Nanobody design against a Bacillaceae single-stranded DNA-binding protein

The target is a single-stranded DNA-binding protein from Bacillaceae: MFNEIMLVGRLTKDPELRYTSDGVPVANVTLAVSRPFKNAAGEVEADFVNCTLWRKTAVNTAEYCEKGSIIGLSGRIQTRQYVNSEGERTFITEVVARSVRFLGESRKAHEPADA

The starting binder is this nanobody, numbered sequentially: QVQLQESGGGLVQPGGSLRLSCAASGFIIRKDIMYWVRQAPEKGLEWVSTIVGIGGTIYYKDSVKGRFTVSRDNAKNTLYLQMNSLKPEDAAQYYCAKDRDDDDPNPRISEETLYRGQGTQVTVSS

Folding the sequences together gives this model.
Amino acid sequence: MFNEIMLVGRLTKDPELRYTSDGVPVANVTLAVSRPFKNAAGEVEADFVNCTLWRKTAVNTAEYCEKGSIIGLSGRIQTRQYVNSEGERTFITEVVARSVRFLGESRKAHEPADA
Amino acid sequence: QVQLQESGGGLVQPGGSLRLSCAASGFIIRKDIMYWVRQAPEKGLEWVSTIVGIGGTIYYKDSVKGRFTVSRDNAKNTLYLQMNSLKPEDAAQYYCAKDRDDDDPNPRISEETLYRGQGTQVTVSS
């Protein structure tokens, strides 16, 4: 029914473009999303959100982004399950991106930005 | 409107060569992900090759590596497939294709995820 998510955050590593056995481009990234408040110790924590990018979104993010790049992402929540080494069912929650917008200056695309 | 027109198919003996062309209009192939796919009678679409990005990075199905070469002429908005050392298992209707839209997260190659042309028939006689 309704399943929508929108995030703004920073890539925790360089996006790496990979291909499925059927040639479909994919990238798995982690997005660091800062909380809008401080914890009891006065520190701003981040949520680290696993995101799967497919097709054009994967290709474009890998071409234009690097570790630390700021992106806006819209998509949906998806869960997966697998059986870990102890035989237990484990659930992983991830974001499957529908679109990505590059929101900050990217060093990969342009070097003259000294800020 | 997206349009793709394949040409260059034909009948060839095992070990022979063919060069397929795909003229595209309604979009810019350099900015898209382009595929070569093929379909044998009564089978689903089979992925052959993907070409991505402005740099044109190319990936091939293992069974065609070293025999097939994809190239792209961005000025003519045209994709090519050079097929060498053709085998009977390469006989199929060949299509060039693009993704139907950017917001489809479907990880599979299928008629539901791709725009494609009418295709061009490759027949390998035995």

All structures and outcomes here are computed, and none has been confirmed by experiment.

Does binding survive D104S intact? Prediction: Yes, and it improves. In the binder's CDR3 loop, the aspartate has no lasting partner, whereas serine grazes target W54 and R55. Binder I109 also gains contact with target D22, so shedding an unpaired charge may help the loop settle. This variant becomes the baseline, the design that further changes build on.

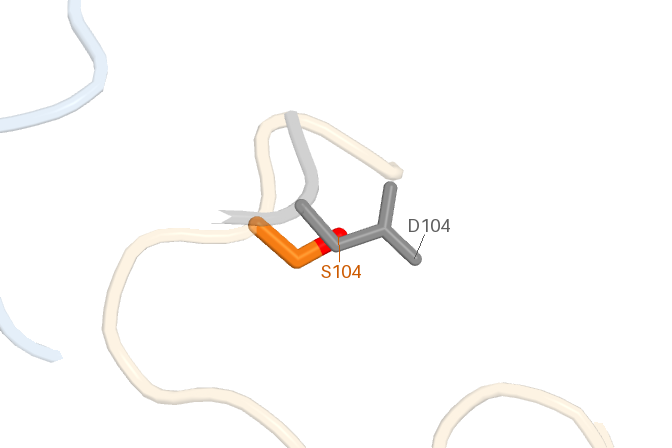
D104S, with the old side chain gray and the new one orange; target residues, blue in close-ups, are too distant to appear. The close-ups each come from a single predicted structure, whose polar contacts are dashed; the description keeps to bonds found in a majority of the models.

How do D99Y and I109V alter recognition of the target? Prediction: Recognition worsens, so the baseline stays. Tyrosine lies against target V24 and R55 but cannot replace the aspartate's salt bridge to R55, and binder R108 loses its backbone hydrogen bond to that arginine. The shorter valine keeps target D22 but loses V24. Either change could be responsible.

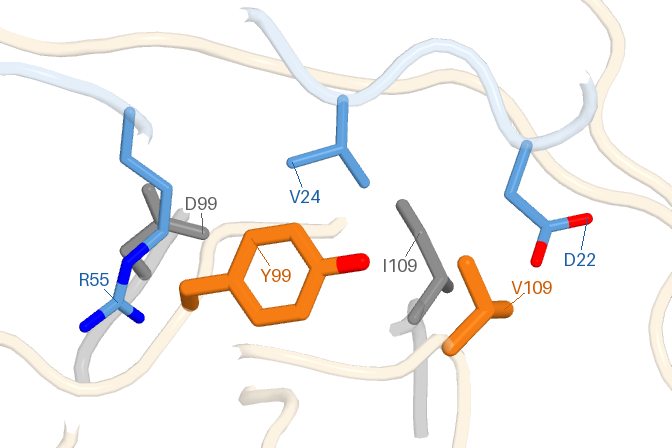
D99Y and I109V with target D22, V24 and R55.

Do R30P and I33L leave affinity intact? Prediction: No, modelled affinity drops. In CDR1, position 30 has no stable target contact either way. Leucine at 33 still meets target P25, R55 and K56 but misses V59. Isoleucine's shape may fit better, or proline may distort the loop.

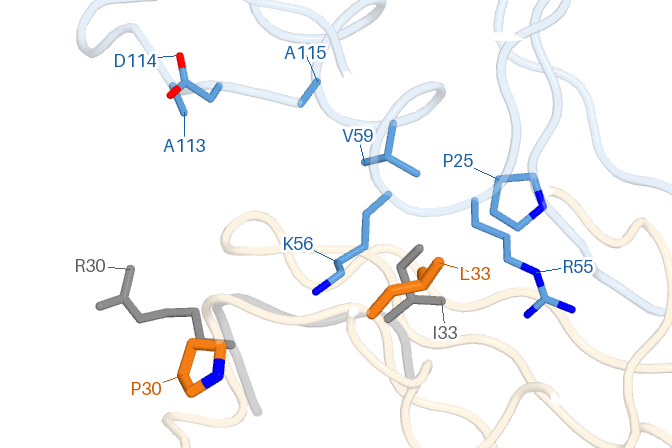
R30P and I33L with target residues including P25, R55, K56 and V59.

Does the V52Y variant retain less affinity than the baseline? Prediction: Yes, it is expected to retain less. This CDR2 position keeps target V59 and trades Y19 for L17. Although binder D103 gains hydrogen bonds to target K56 and T57, the ring may be too bulky for this hydrophobic patch.

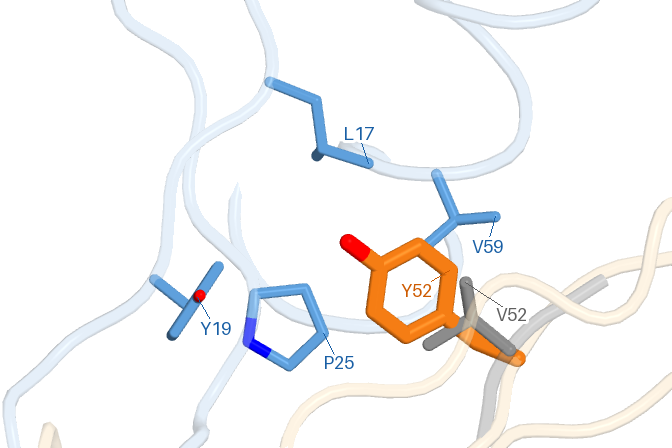
V52Y with target L17, Y19, P25 and V59.

Would the D103P variant bind better or worse than the baseline? Prediction: Worse. The aspartate rests against target R98, while proline only brushes target R55. Lost packing or a stiffer CDR3 backbone could explain the decline.

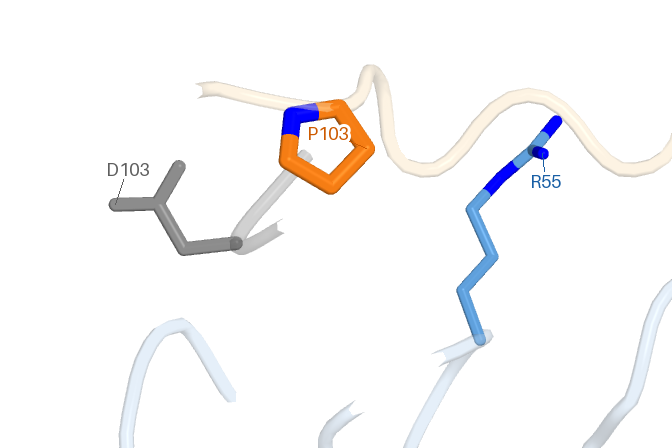
D103P with target R55, the old binder overlaid on the new pose.

Does binding survive D103N and N106S intact? Prediction: Yes, and it improves. Position 103 exchanges packing against target R98 for a hydrogen bond to target T57, which may suit a neutral amide. Position 106 keeps its backbone hydrogen bond to target R55. Their effects cannot be separated, and both changes enter the baseline.

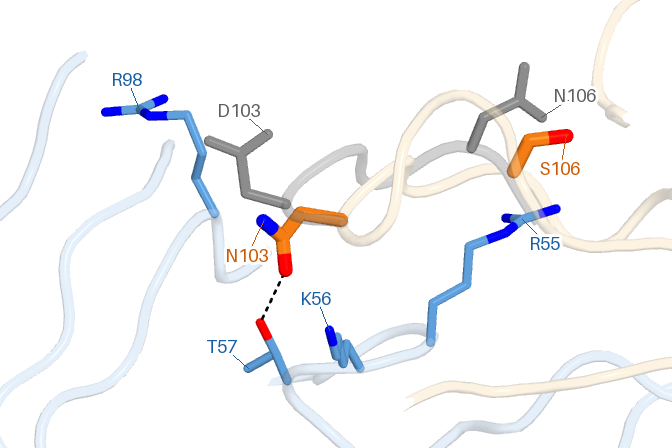
D103N and N106S with target R55, K56, T57 and R98.

How do S104Y and P107D alter recognition? Prediction: It is essentially unchanged, and neither is adopted. Position 104 still holds target R55, and 107 still holds target T20 and W54, perhaps because their hydrogen bonds use the binder's backbone. Elsewhere, gains and losses may cancel: binder R108 gains a salt bridge to target D22, for example, while binder D102 loses one to target K56.

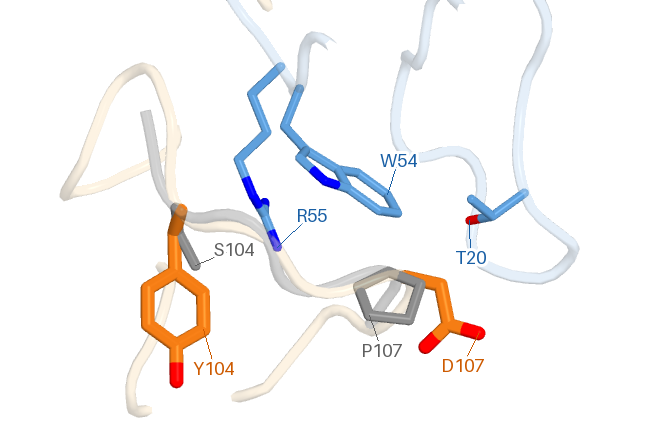
S104Y and P107D with target T20, W54 and R55.

Do V52A and S104Y leave affinity where it was? Prediction: No, computed affinity increases, and both join the baseline. Alanine still reaches target V59, while tyrosine preserves the packing and backbone hydrogen bond with target R55. These unchanged contacts do not explain the gain or show which change supplies it.

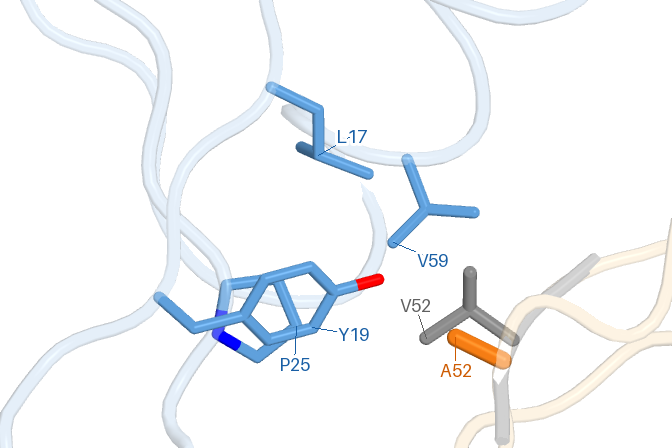
V52A with target L17, Y19, P25 and V59.

Does the variant with P105W and P107Y retain less affinity than the baseline? Prediction: Yes, far less is expected. Tryptophan only skims target W54 and V96, where proline packs. Tyrosine keeps target W54 but loses the packing and backbone hydrogen bond with T20. Bonds from CDR1 and CDR2 to target K56 and E63 also vanish, suggesting that one or both compact, rigid prolines help seat the whole binder.

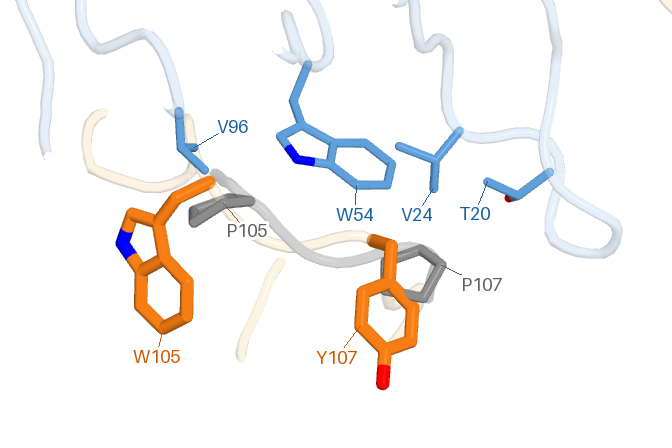
P105W and P107Y with target T20, V24, W54 and V96.

Would the D99E variant bind better or worse than the baseline? Prediction: Worse. Glutamate preserves the packing and salt bridge with target R55, but binder P105 loses target V96. The extra carbon may displace the loop, so length appears to matter even when charge is conserved.

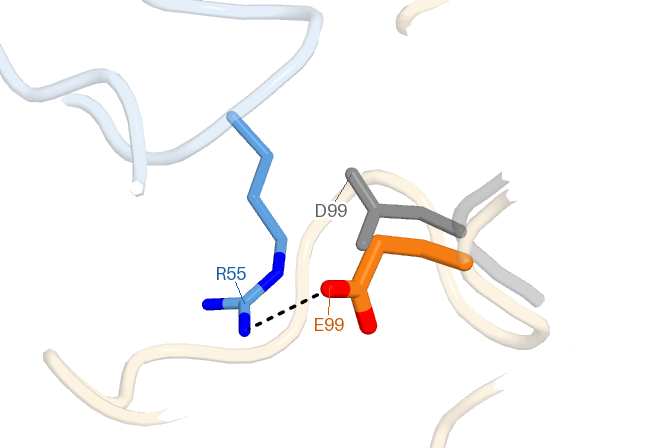
D99E with target R55.

Does binding survive D32L intact? Prediction: No, it weakens greatly. This CDR1 aspartate only lightly contacts target K56, though the two form a salt bridge in the starting design. Leucine finds no stable partner, and the binder shifts, losing contacts with target K56, V59 and E63. A negative charge near the lysine may help orient the binder.

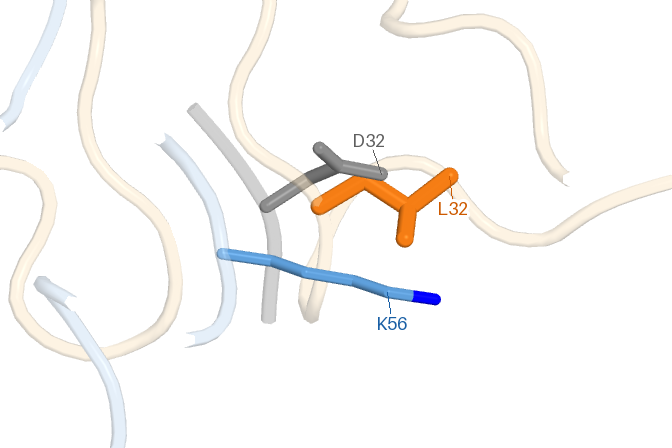
D32L with target K56.

How do D102Q and Y104W alter recognition? Prediction: Recognition worsens. Glutamine keeps the backbone pairing and packing with target K56 but replaces a salt bridge with a hydrogen bond. Tryptophan meets target R55 as tyrosine does. The lost charge pair is a plausible cause, though the larger ring may contribute.

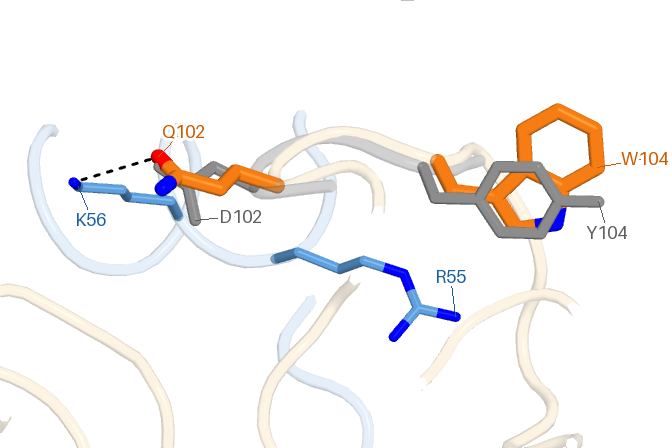
D102Q and Y104W with target R55 and K56.

Does R108Y leave affinity intact? Prediction: No, modelled affinity drops sharply. The backbone still bonds to target R55, but neutral tyrosine cannot keep the salt bridge to target D22. Despite new packing elsewhere, hydrogen bonds to target K56 and E63 disappear, suggesting that the binder's arginine steadies more than its own surroundings.

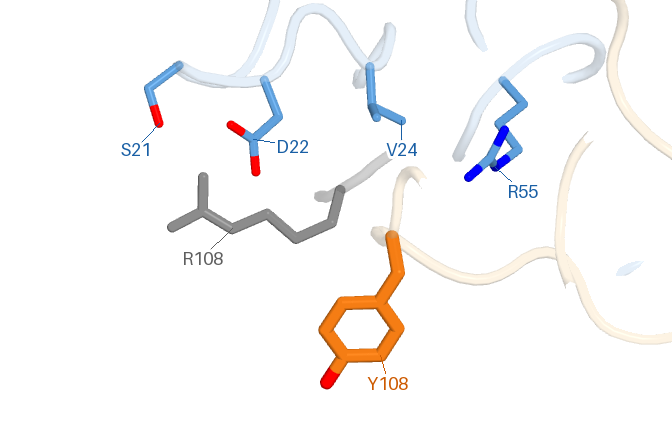
R108Y with target S21, D22, V24 and R55.

Does the variant with G55R and S106N retain less affinity than the baseline? Prediction: No, about the same is expected, and the baseline stands. The new CDR2 arginine keeps a backbone hydrogen bond to target E63, adds packing there and bonds to the backbone of target K108. Position 106 bonds to target R55 through its backbone as before. The added contacts bring no evident net benefit.

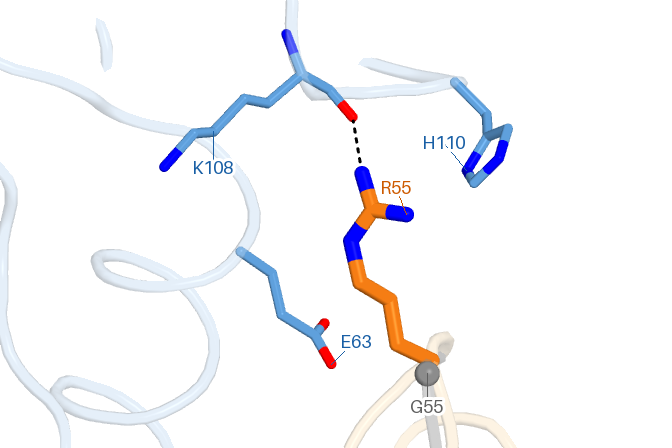
G55R with target E63, K108 and H110.

Would the variant with I54K and R108Y bind better or worse than the baseline? Prediction: Far worse. Lysine keeps the backbone hydrogen bond to target E63 and adds a salt bridge to target E111, but tyrosine again forfeits the bridge to target D22. The binder shifts, and its I33 leaves target P25. Since R108Y alone is very costly, it probably accounts for much of this loss.

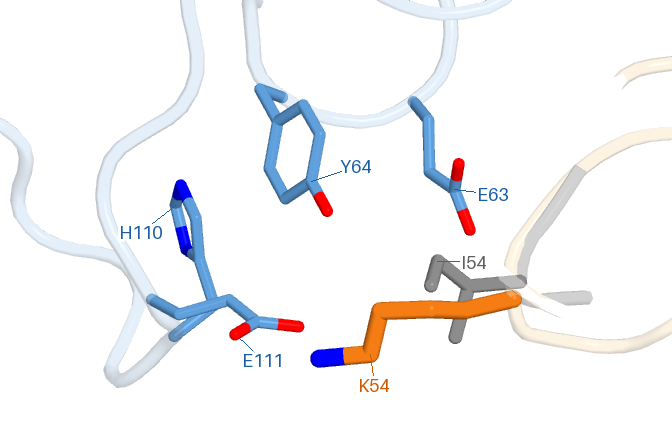
I54K with target E63, Y64, H110 and E111.

The best design carries V52A, D103N, D104Y and N106S relative to the start. It is predicted to bind far better, with a confidently modelled interface: QVQLQESGGGLVQPGGSLRLSCAASGFIIRKDIMYWVRQAPEKGLEWVSTIAGIGGTIYYKDSVKGRFTVSRDNAKNTLYLQMNSLKPEDAAQYYCAKDRDDNYPSPRISEETLYRGQGTQVTVSS

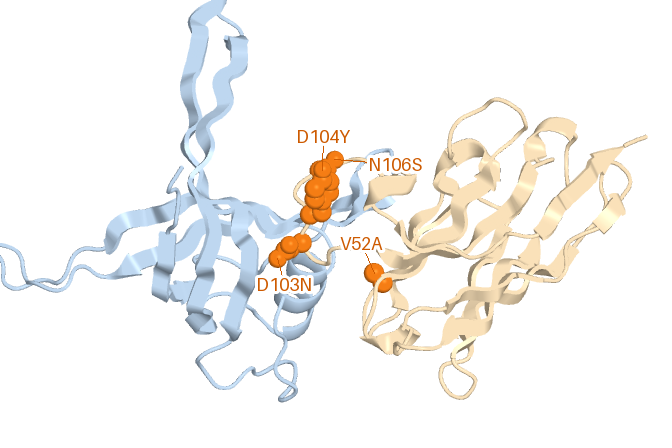
The final complex, with the target pale blue, the binder pale orange and side chains that differ from the start as orange spheres.

The predictions favor a binder that surrounds target R55 and K56 with backbone hydrogen bonds and complementary charge. That means aspartates at binder 99 and 102, another at 32 despite its light contact, and arginine at 108 to pair with target D22.

They also favor compact packing: binder P105 and P107 against target W54, and binder I33 and a small residue at 52 against target V59. Binder W47, T50 and Y59 contact the target's Y19 to G23 stretch but remain untested. Positions 104 and 106 bond through their backbones and appear more tolerant, with tyrosine and serine in the best combination, alongside asparagine at 103.

The predictions argue against removing the key charges, lengthening the acid at 99, putting proline at 103, or introducing large aromatic rings at 52 or at 105 and 107 together.